# A minibinder against a strand-rich site on a Pedobacter sorting-domain protein

A leucine on one of the target's strands marks this site, its hydrophobic side chain accompanied by a tyrosine, a glycine-rich loop and a stretch of polar and charged residues. The target is a secretion system C-terminal sorting domain-containing protein from an unclassified Pedobacter, possibly one domain of it. All structures and effects on binding are computed estimates, untested by experiment.

Target sequence: MATANKNLITTQSELGTDGLITERGIKAYPNPLKETLNVSWGSPDKIFLKSLDVYSVGGNRVFSMSYKPDERQATITFQQLPPGTYLLVGRYSDSKTETIKLIKY

Starting binder, 65 residues: MSEDAREFYEKLSPRKRREFLRYADRLERGSESEKIAAAIAIMLILDGDPLYEEARRLIDKFLER

Here is the predicted structure of the unmutated complex.
Amino acid sequence: MATANKNLITTQSELGTDGLITERGIKAYPNPLKETLNVSWGSPDKIFLKSLDVYSVGGNRVFSMSYKPDERQATITFQQLPPGTYLLVGRYSDSKTETIKLIKY
Amino acid sequence: MSEDAREFYEKLSPRKRREFLRYADRLERGSESEKIAAAIAIMLILDGDPLYEEARRLIDKFLER
């Protein structure tokens, strides 16, 4: 049984009948990462992840990509970027944002 | 400082309150690059702190478009 967590707005994604994730939530791994970041996300009905951006610690955008409503995953290559701290920012079609601190070694 | 930021601020230790205040204005009212830099700074200050996820959620709100 999954732990039914009452920290209320259950952070676990609900799976639909076809196994697709029906709640928003970005997962990025491995973190820390060396060269490649795998990103996956949930997509609620009528809402989708519009974009992923990656910013360096100074606030400069070093990666940007837009996604279609049926996309649920991406791979981002950090090979050409120096080690350090980055911020992954996902923006949904309803203007909501999720951020994840990334550590590249 | 907005009401959301004030509520979060009040949960912080005195030392972390001072550090948070250094970045709060930029997070709330800065340019995109200033908001991002402030967000990263706040996340680093709170690394390992039980309030980290609350800080992240506050940051998400200020980065909404």

Binder helix 3 lies across target Y55, V57, G59 and the leucine, L87. Helix 4 follows the target strand from S95 to K101. Each step makes replacements in the current lead and is compared with it.

## The faces of helices 3 and 4

Step 1 makes one change to the binder, A39->V, and the predicted outcome for binding is a large decline. Alanine only grazes target L87, and with valine the complex cannot be modelled reliably. There may be too little room for a branched side chain.

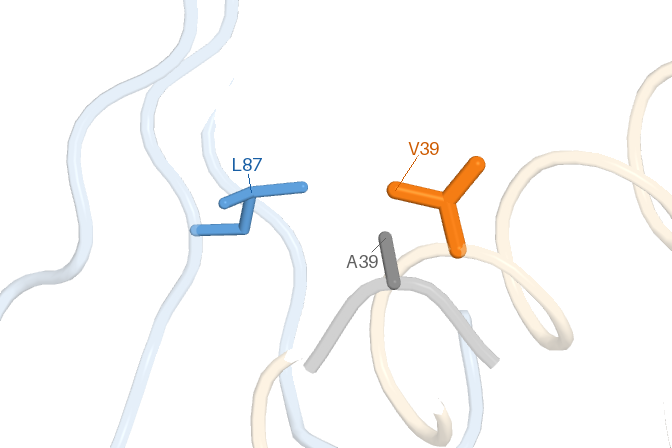
A39->V beside target L87, with the old side chain gray, the new one orange and target residues blue. Each close-up shows one of several predicted models, with close polar atoms joined by dashes; the text follows the consensus of the predictions, so the two can differ.

In step 2, predicted affinity following E64->A turns out lower. Glutamate lies against target K96 and forms a salt bridge with it, whereas alanine just brushes target S95 and T97. Binder Y52 also leaves target K101. The lost reach and charge plausibly account for the decline.

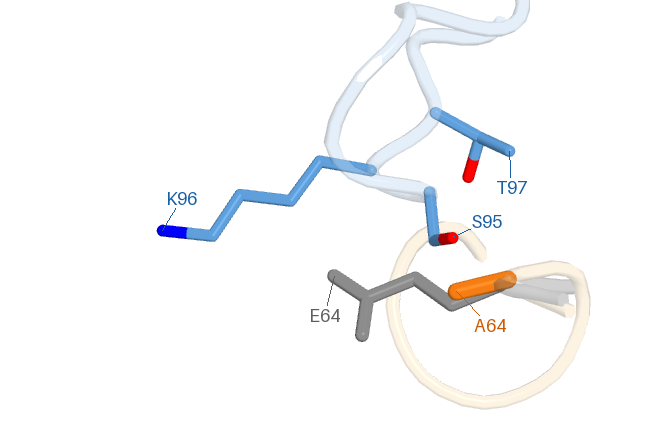
E64->A with target S95, K96 and T97.

In step 3, I40->V is expected to impair binding severely. Isoleucine rests on target V57 and L87, while the valine variant has no dependable placement. One carbon shorter, valine may leave this hydrophobic patch underfilled.

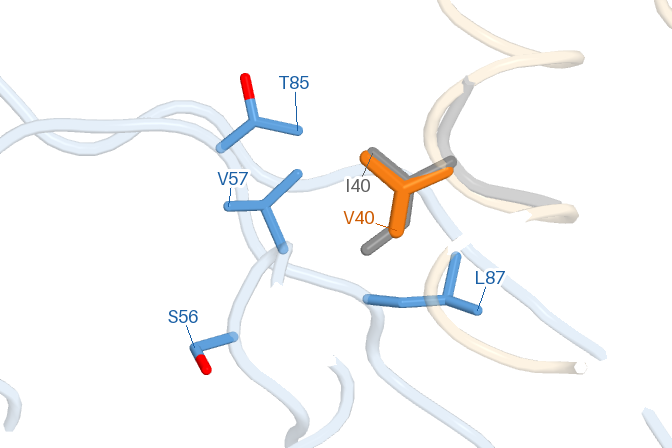
I40->V with target V57, T85 and L87.

Step 4 combines E32->I, A37->H, D60->Q and R65->N, and the computed outcome is a large decline. I32 still touches target Y55 but gives up the hydrogen bond to it and the salt bridge to target R91. H37 bonds to the backbone of target V57, Q60 keeps the bonds to target T99, and N65 lets go of target S95. Binder I36 also slips off target L87. The losses apparently outweigh the gains, though no replacement can be singled out.

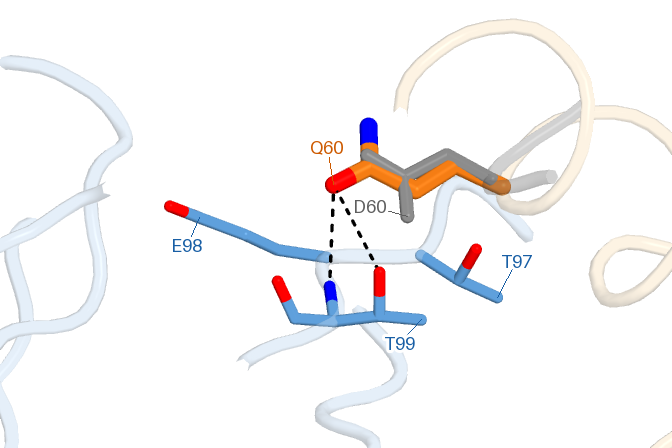
D60->Q with target T97, E98 and T99.

Modelled affinity following M43->P, D60->Y and L63->V in step 5 turns out far lower, with no credible complex. In the lead, M43 covers target L87 and K101, while D60 and L63 hydrogen-bond to target T99 and T97, respectively. Proline probably disrupts helix 3, but its effect is not isolated.

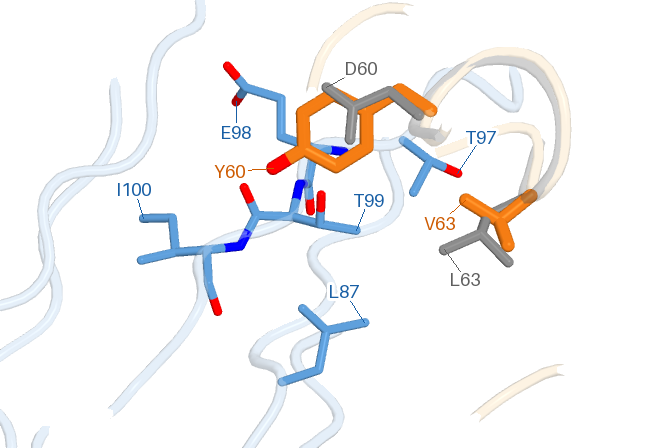
D60->Y and L63->V laid onto the earlier design's pose, with target L87 and T97 to I100.

In step 6, E32->W, I40->Q, M43->V and L63->D are predicted to impair binding greatly. The binder's position becomes uncertain. Among several possible causes, glutamine puts a polar amide against target V57 and L87, and tryptophan cannot pair electrostatically with target R91 as glutamate does.

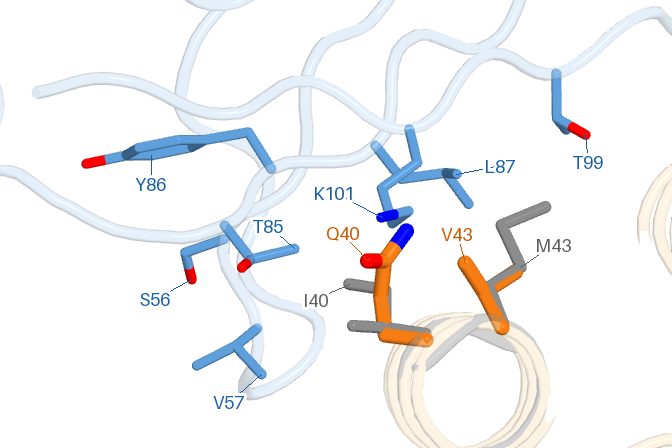
I40->Q and M43->V laid onto the earlier design's pose, with target V57, L87 and K101.

## The polar strand and its flanks

Step 7 introduces D60->N, and the predicted outcome is an improvement. Asparagine preserves the hydrogen bonds to target T99 and adds one to the backbone of target T97. Binder R56 gains a salt bridge with target E98. The amide offers a donor that aspartate lacks and likely relieves repulsion from that glutamate. This variant becomes the current lead.

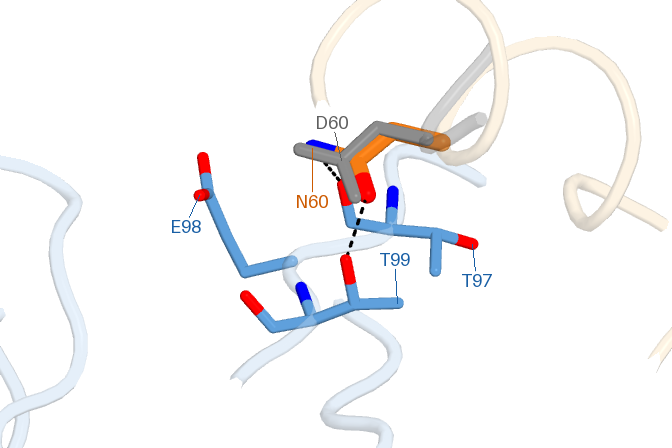
D60->N with target T97, E98 and T99.

Computed affinity following E32->K, Y52->W, E53->V and R56->Y in step 8 turns out far lower, and no trustworthy arrangement emerges. Lysine would bring a like charge toward target R91, and tyrosine cannot replace arginine's salt bridge with target E98. Either may contribute, as may added bulk at position 52 beside target K101.

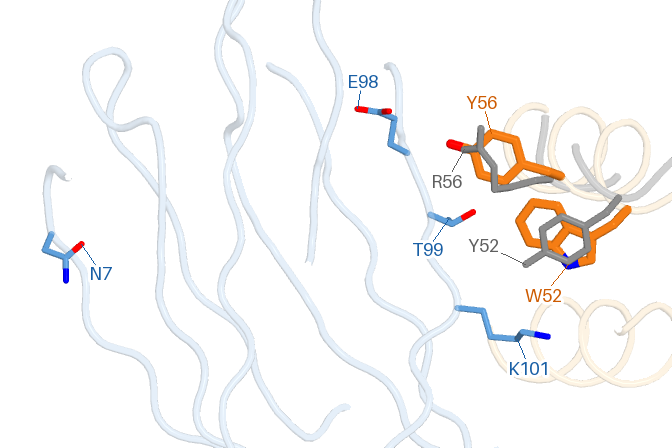
R56->Y and Y52->W with target E98, T99 and K101.

In step 9, E32->D, M43->I and E64->T are expected to weaken binding sharply. The shorter D32 loses target Y55 and R91, and I43 keeps target K101 but loses L87. Binder S33 and Y52 also lose contacts. T64 makes new hydrogen bonds to target T97, which apparently cannot compensate.

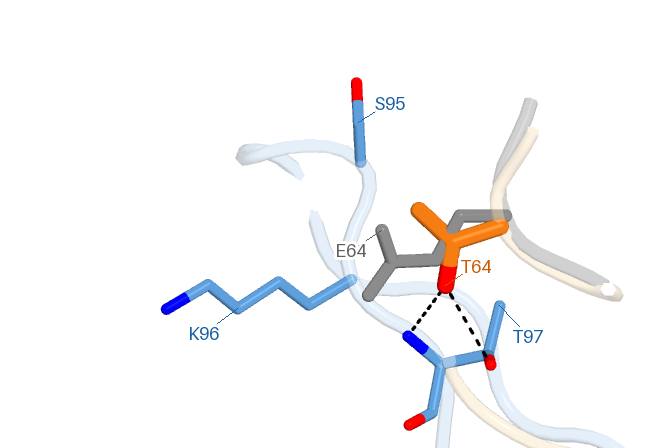
E64->T with target S95, K96 and T97.

Step 10 makes the replacement L51->G, and the modelled outcome is a decline. Neither residue steadily touches the target, so contacts do not explain it. Glycine may loosen helix 4.

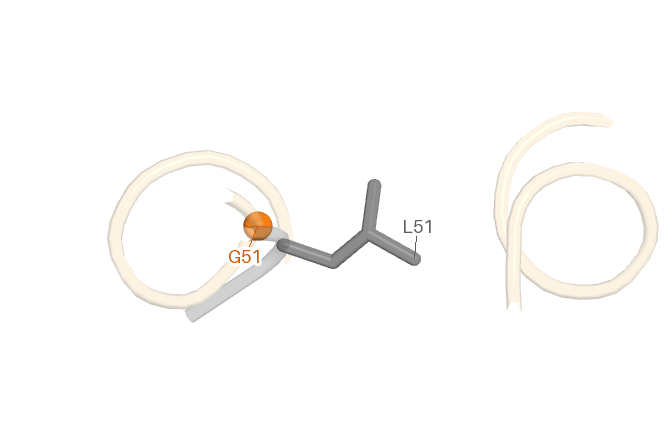
L51->G, with no target residue close enough to draw.

Predicted affinity following E32->F, R56->M, N60->G and E64->D in step 11 turns out much lower. The model finds no secure fit. Together these replacements remove the charges facing target R91 and E98, delete the amide beside target T97 and T99, and shorten the side chain at target K96. Their individual costs are unknown.

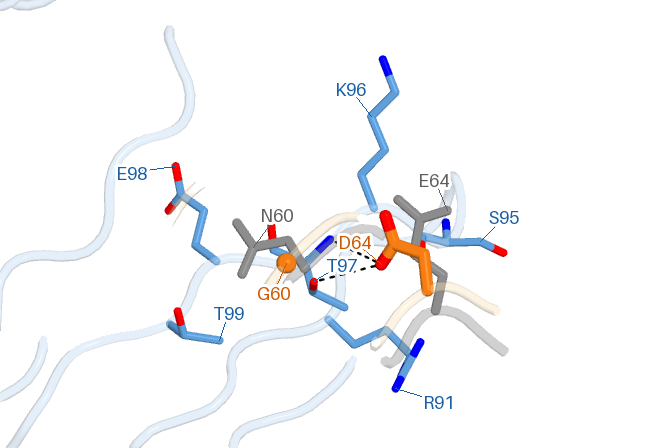
E64->D and N60->G with target R91 and S95 to T99.

## The hydrophobic patch and surrounding positions

In step 12, A39->G, I40->L, I59->V and F62->Q are predicted to improve binding. L40 retains isoleucine's contacts with target V57, T85 and L87 and extends to target Y86 and K101. G39, V59 and Q62 make no lasting target contact. Binder S33 now hydrogen-bonds to the backbone of target G59, while M43 leaves target K101. Leucine's broader fit is a plausible cause but is not tested alone. The whole set is carried forward.

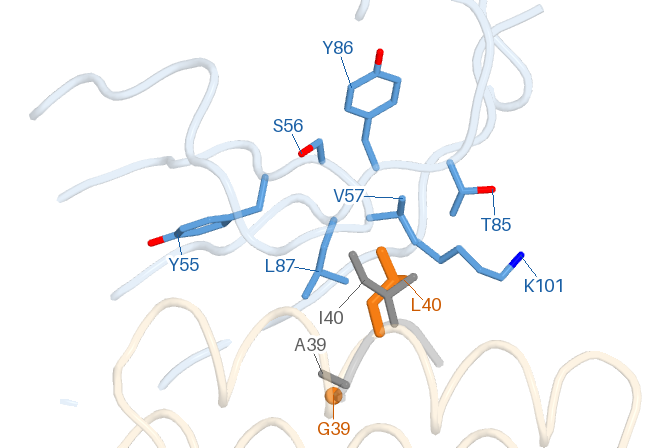
I40->L and A39->G with target V57, T85, Y86, L87 and K101.

Step 13 brings A5->V, E34->Q and K61->R, and the computed outcome is an improvement. None of these positions holds a steady target contact before or after, so the interface offers no direct explanation. All three enter the current lead.

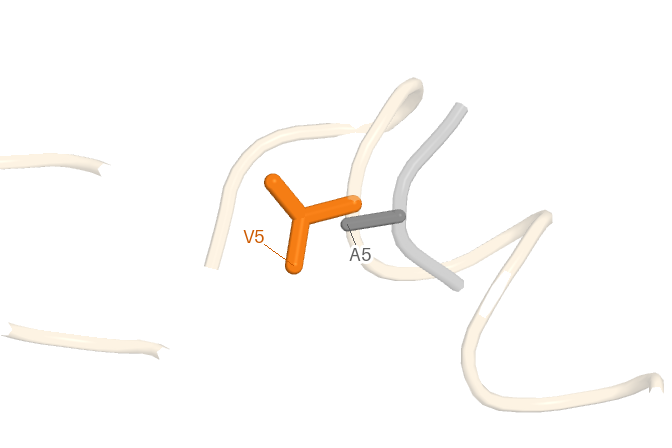
A5->V, with no target residue near enough to show.

Modelled affinity following A37->N, N60->Y and E64->D in step 14 turns out far lower, with the binding geometry unresolved. In the lead, A37 sits against target G58, N60 bonds to target T97 and T99, and E64 lies along target K96 and T97. Larger residues at 37 and 60 may crowd the target, and aspartate may fall short.

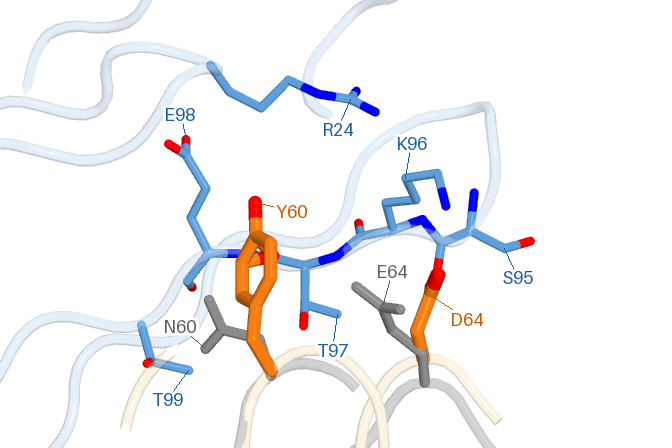
N60->Y and E64->D with target K96 to T99.

In step 15, L44->I is expected to improve binding. Leucine touches target T85 and K101, but isoleucine touches only T85. Binder D47 now lies against K101, suggesting that the altered branching leaves more room for this charge pair. The replacement is kept.

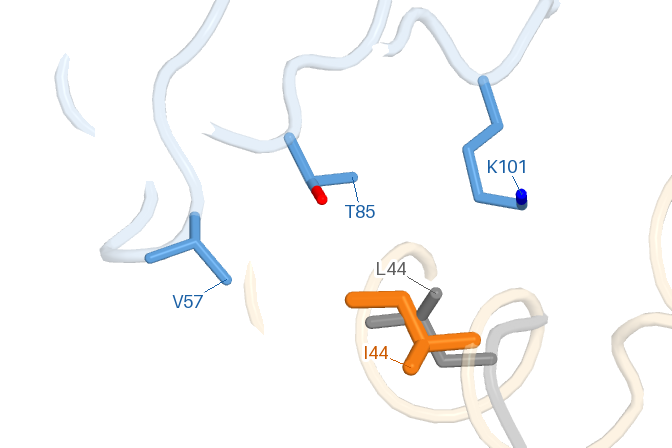
L44->I with target V57, T85 and K101.

Step 16 combines A37->H, L40->I and R56->L, and the predicted outcome is a large decline. The complex is poorly defined. Histidine adds bulk at target G58, isoleucine may surrender leucine's wider coverage, and L56 has no charge to offer target E98. Their effects cannot be separated.

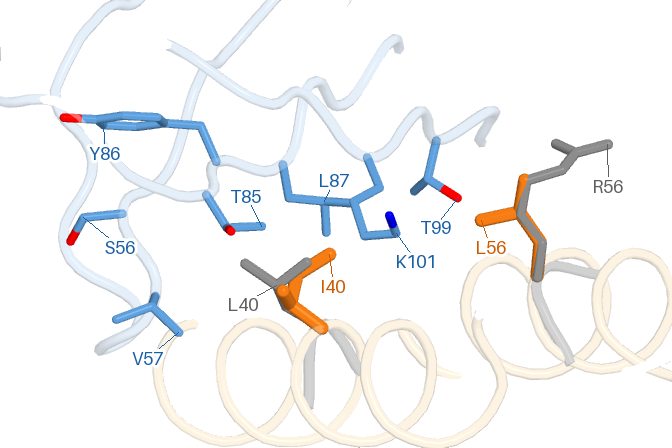
L40->I and R56->L laid onto the earlier design's pose, with target V57, T85, L87 and T99.

In step 17, computed affinity following E19->L turns out essentially unchanged. This helix 2 position has no stable target contact with either side chain, consistent with its tolerance. The current lead retains glutamate.

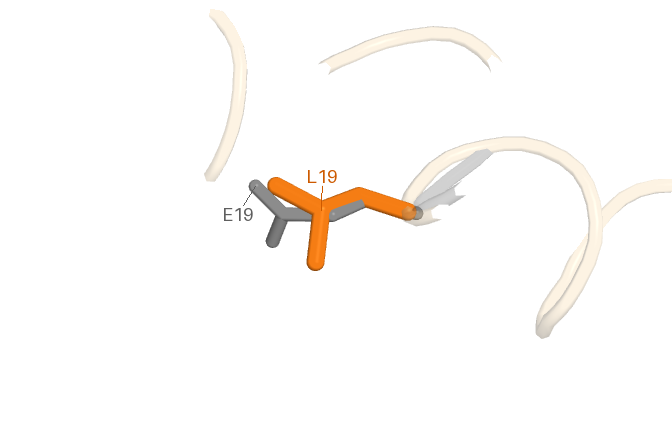
E19->L, with no target residue within drawing range.

In step 18, R56->H is predicted to impair binding severely. Histidine keeps the hydrogen bond to the backbone of target T99 and adds one to its side chain, but loses the salt bridge with target E98. Contacts from binder I36, D47 and N60 also disappear. The shorter, mostly neutral ring seems a poor substitute for arginine's reach and charge.

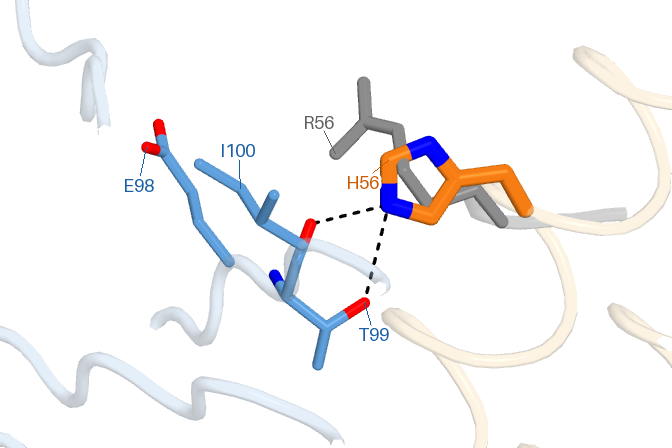
R56->H with target E98, T99 and I100.

## The assembled interface

The best design is that of step 15, carrying A5->V, E34->Q, A39->G, I40->L, L44->I, I59->V, D60->N, K61->R and F62->Q. It is predicted to bind far better than the starting design, through a confidently modelled interface.

Final binder: MSEDVREFYEKLSPRKRREFLRYADRLERGSESQKIAAGLAIMIILDGDPLYEEARRLVNRQLER

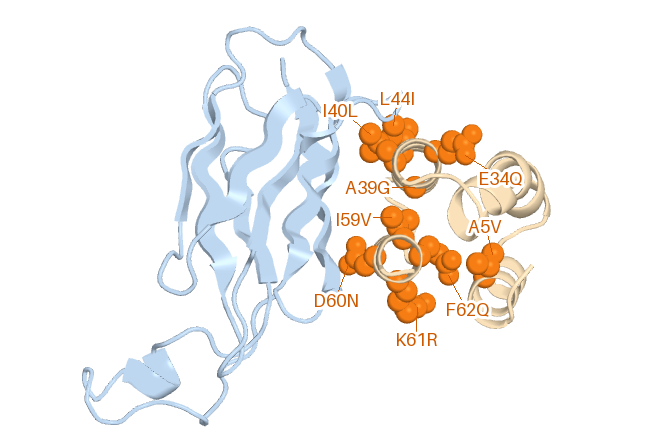
The final complex, with the target pale blue, the binder pale orange and side chains differing from the start as orange spheres.

On helix 3, the predictions favor hydrophobic side chains at binder positions 36, 40 and 43 around target L87. Position 40 appears to need more length than valine offers, and leucine covers the patch most broadly. Isoleucine is preferred to leucine at 44, beside target T85. Small residues suit position 39 and probably 37, which faces the target's glycine loop.

Along the polar strand, the predictions favor arginine at binder position 56 for target E98, asparagine at 60 for target T97 and T99, and glutamate at 64 along target K96. Binder E32 and D47 complement target R91 and K101, although E32 is only varied in combinations and D47 never is.

The clearest replacements to avoid are valine at 39 or 40, histidine at 56, alanine at 64 and glycine at 51. In these models, a new hydrogen bond does not by itself make up for lost hydrophobic contact or a lost charge pair.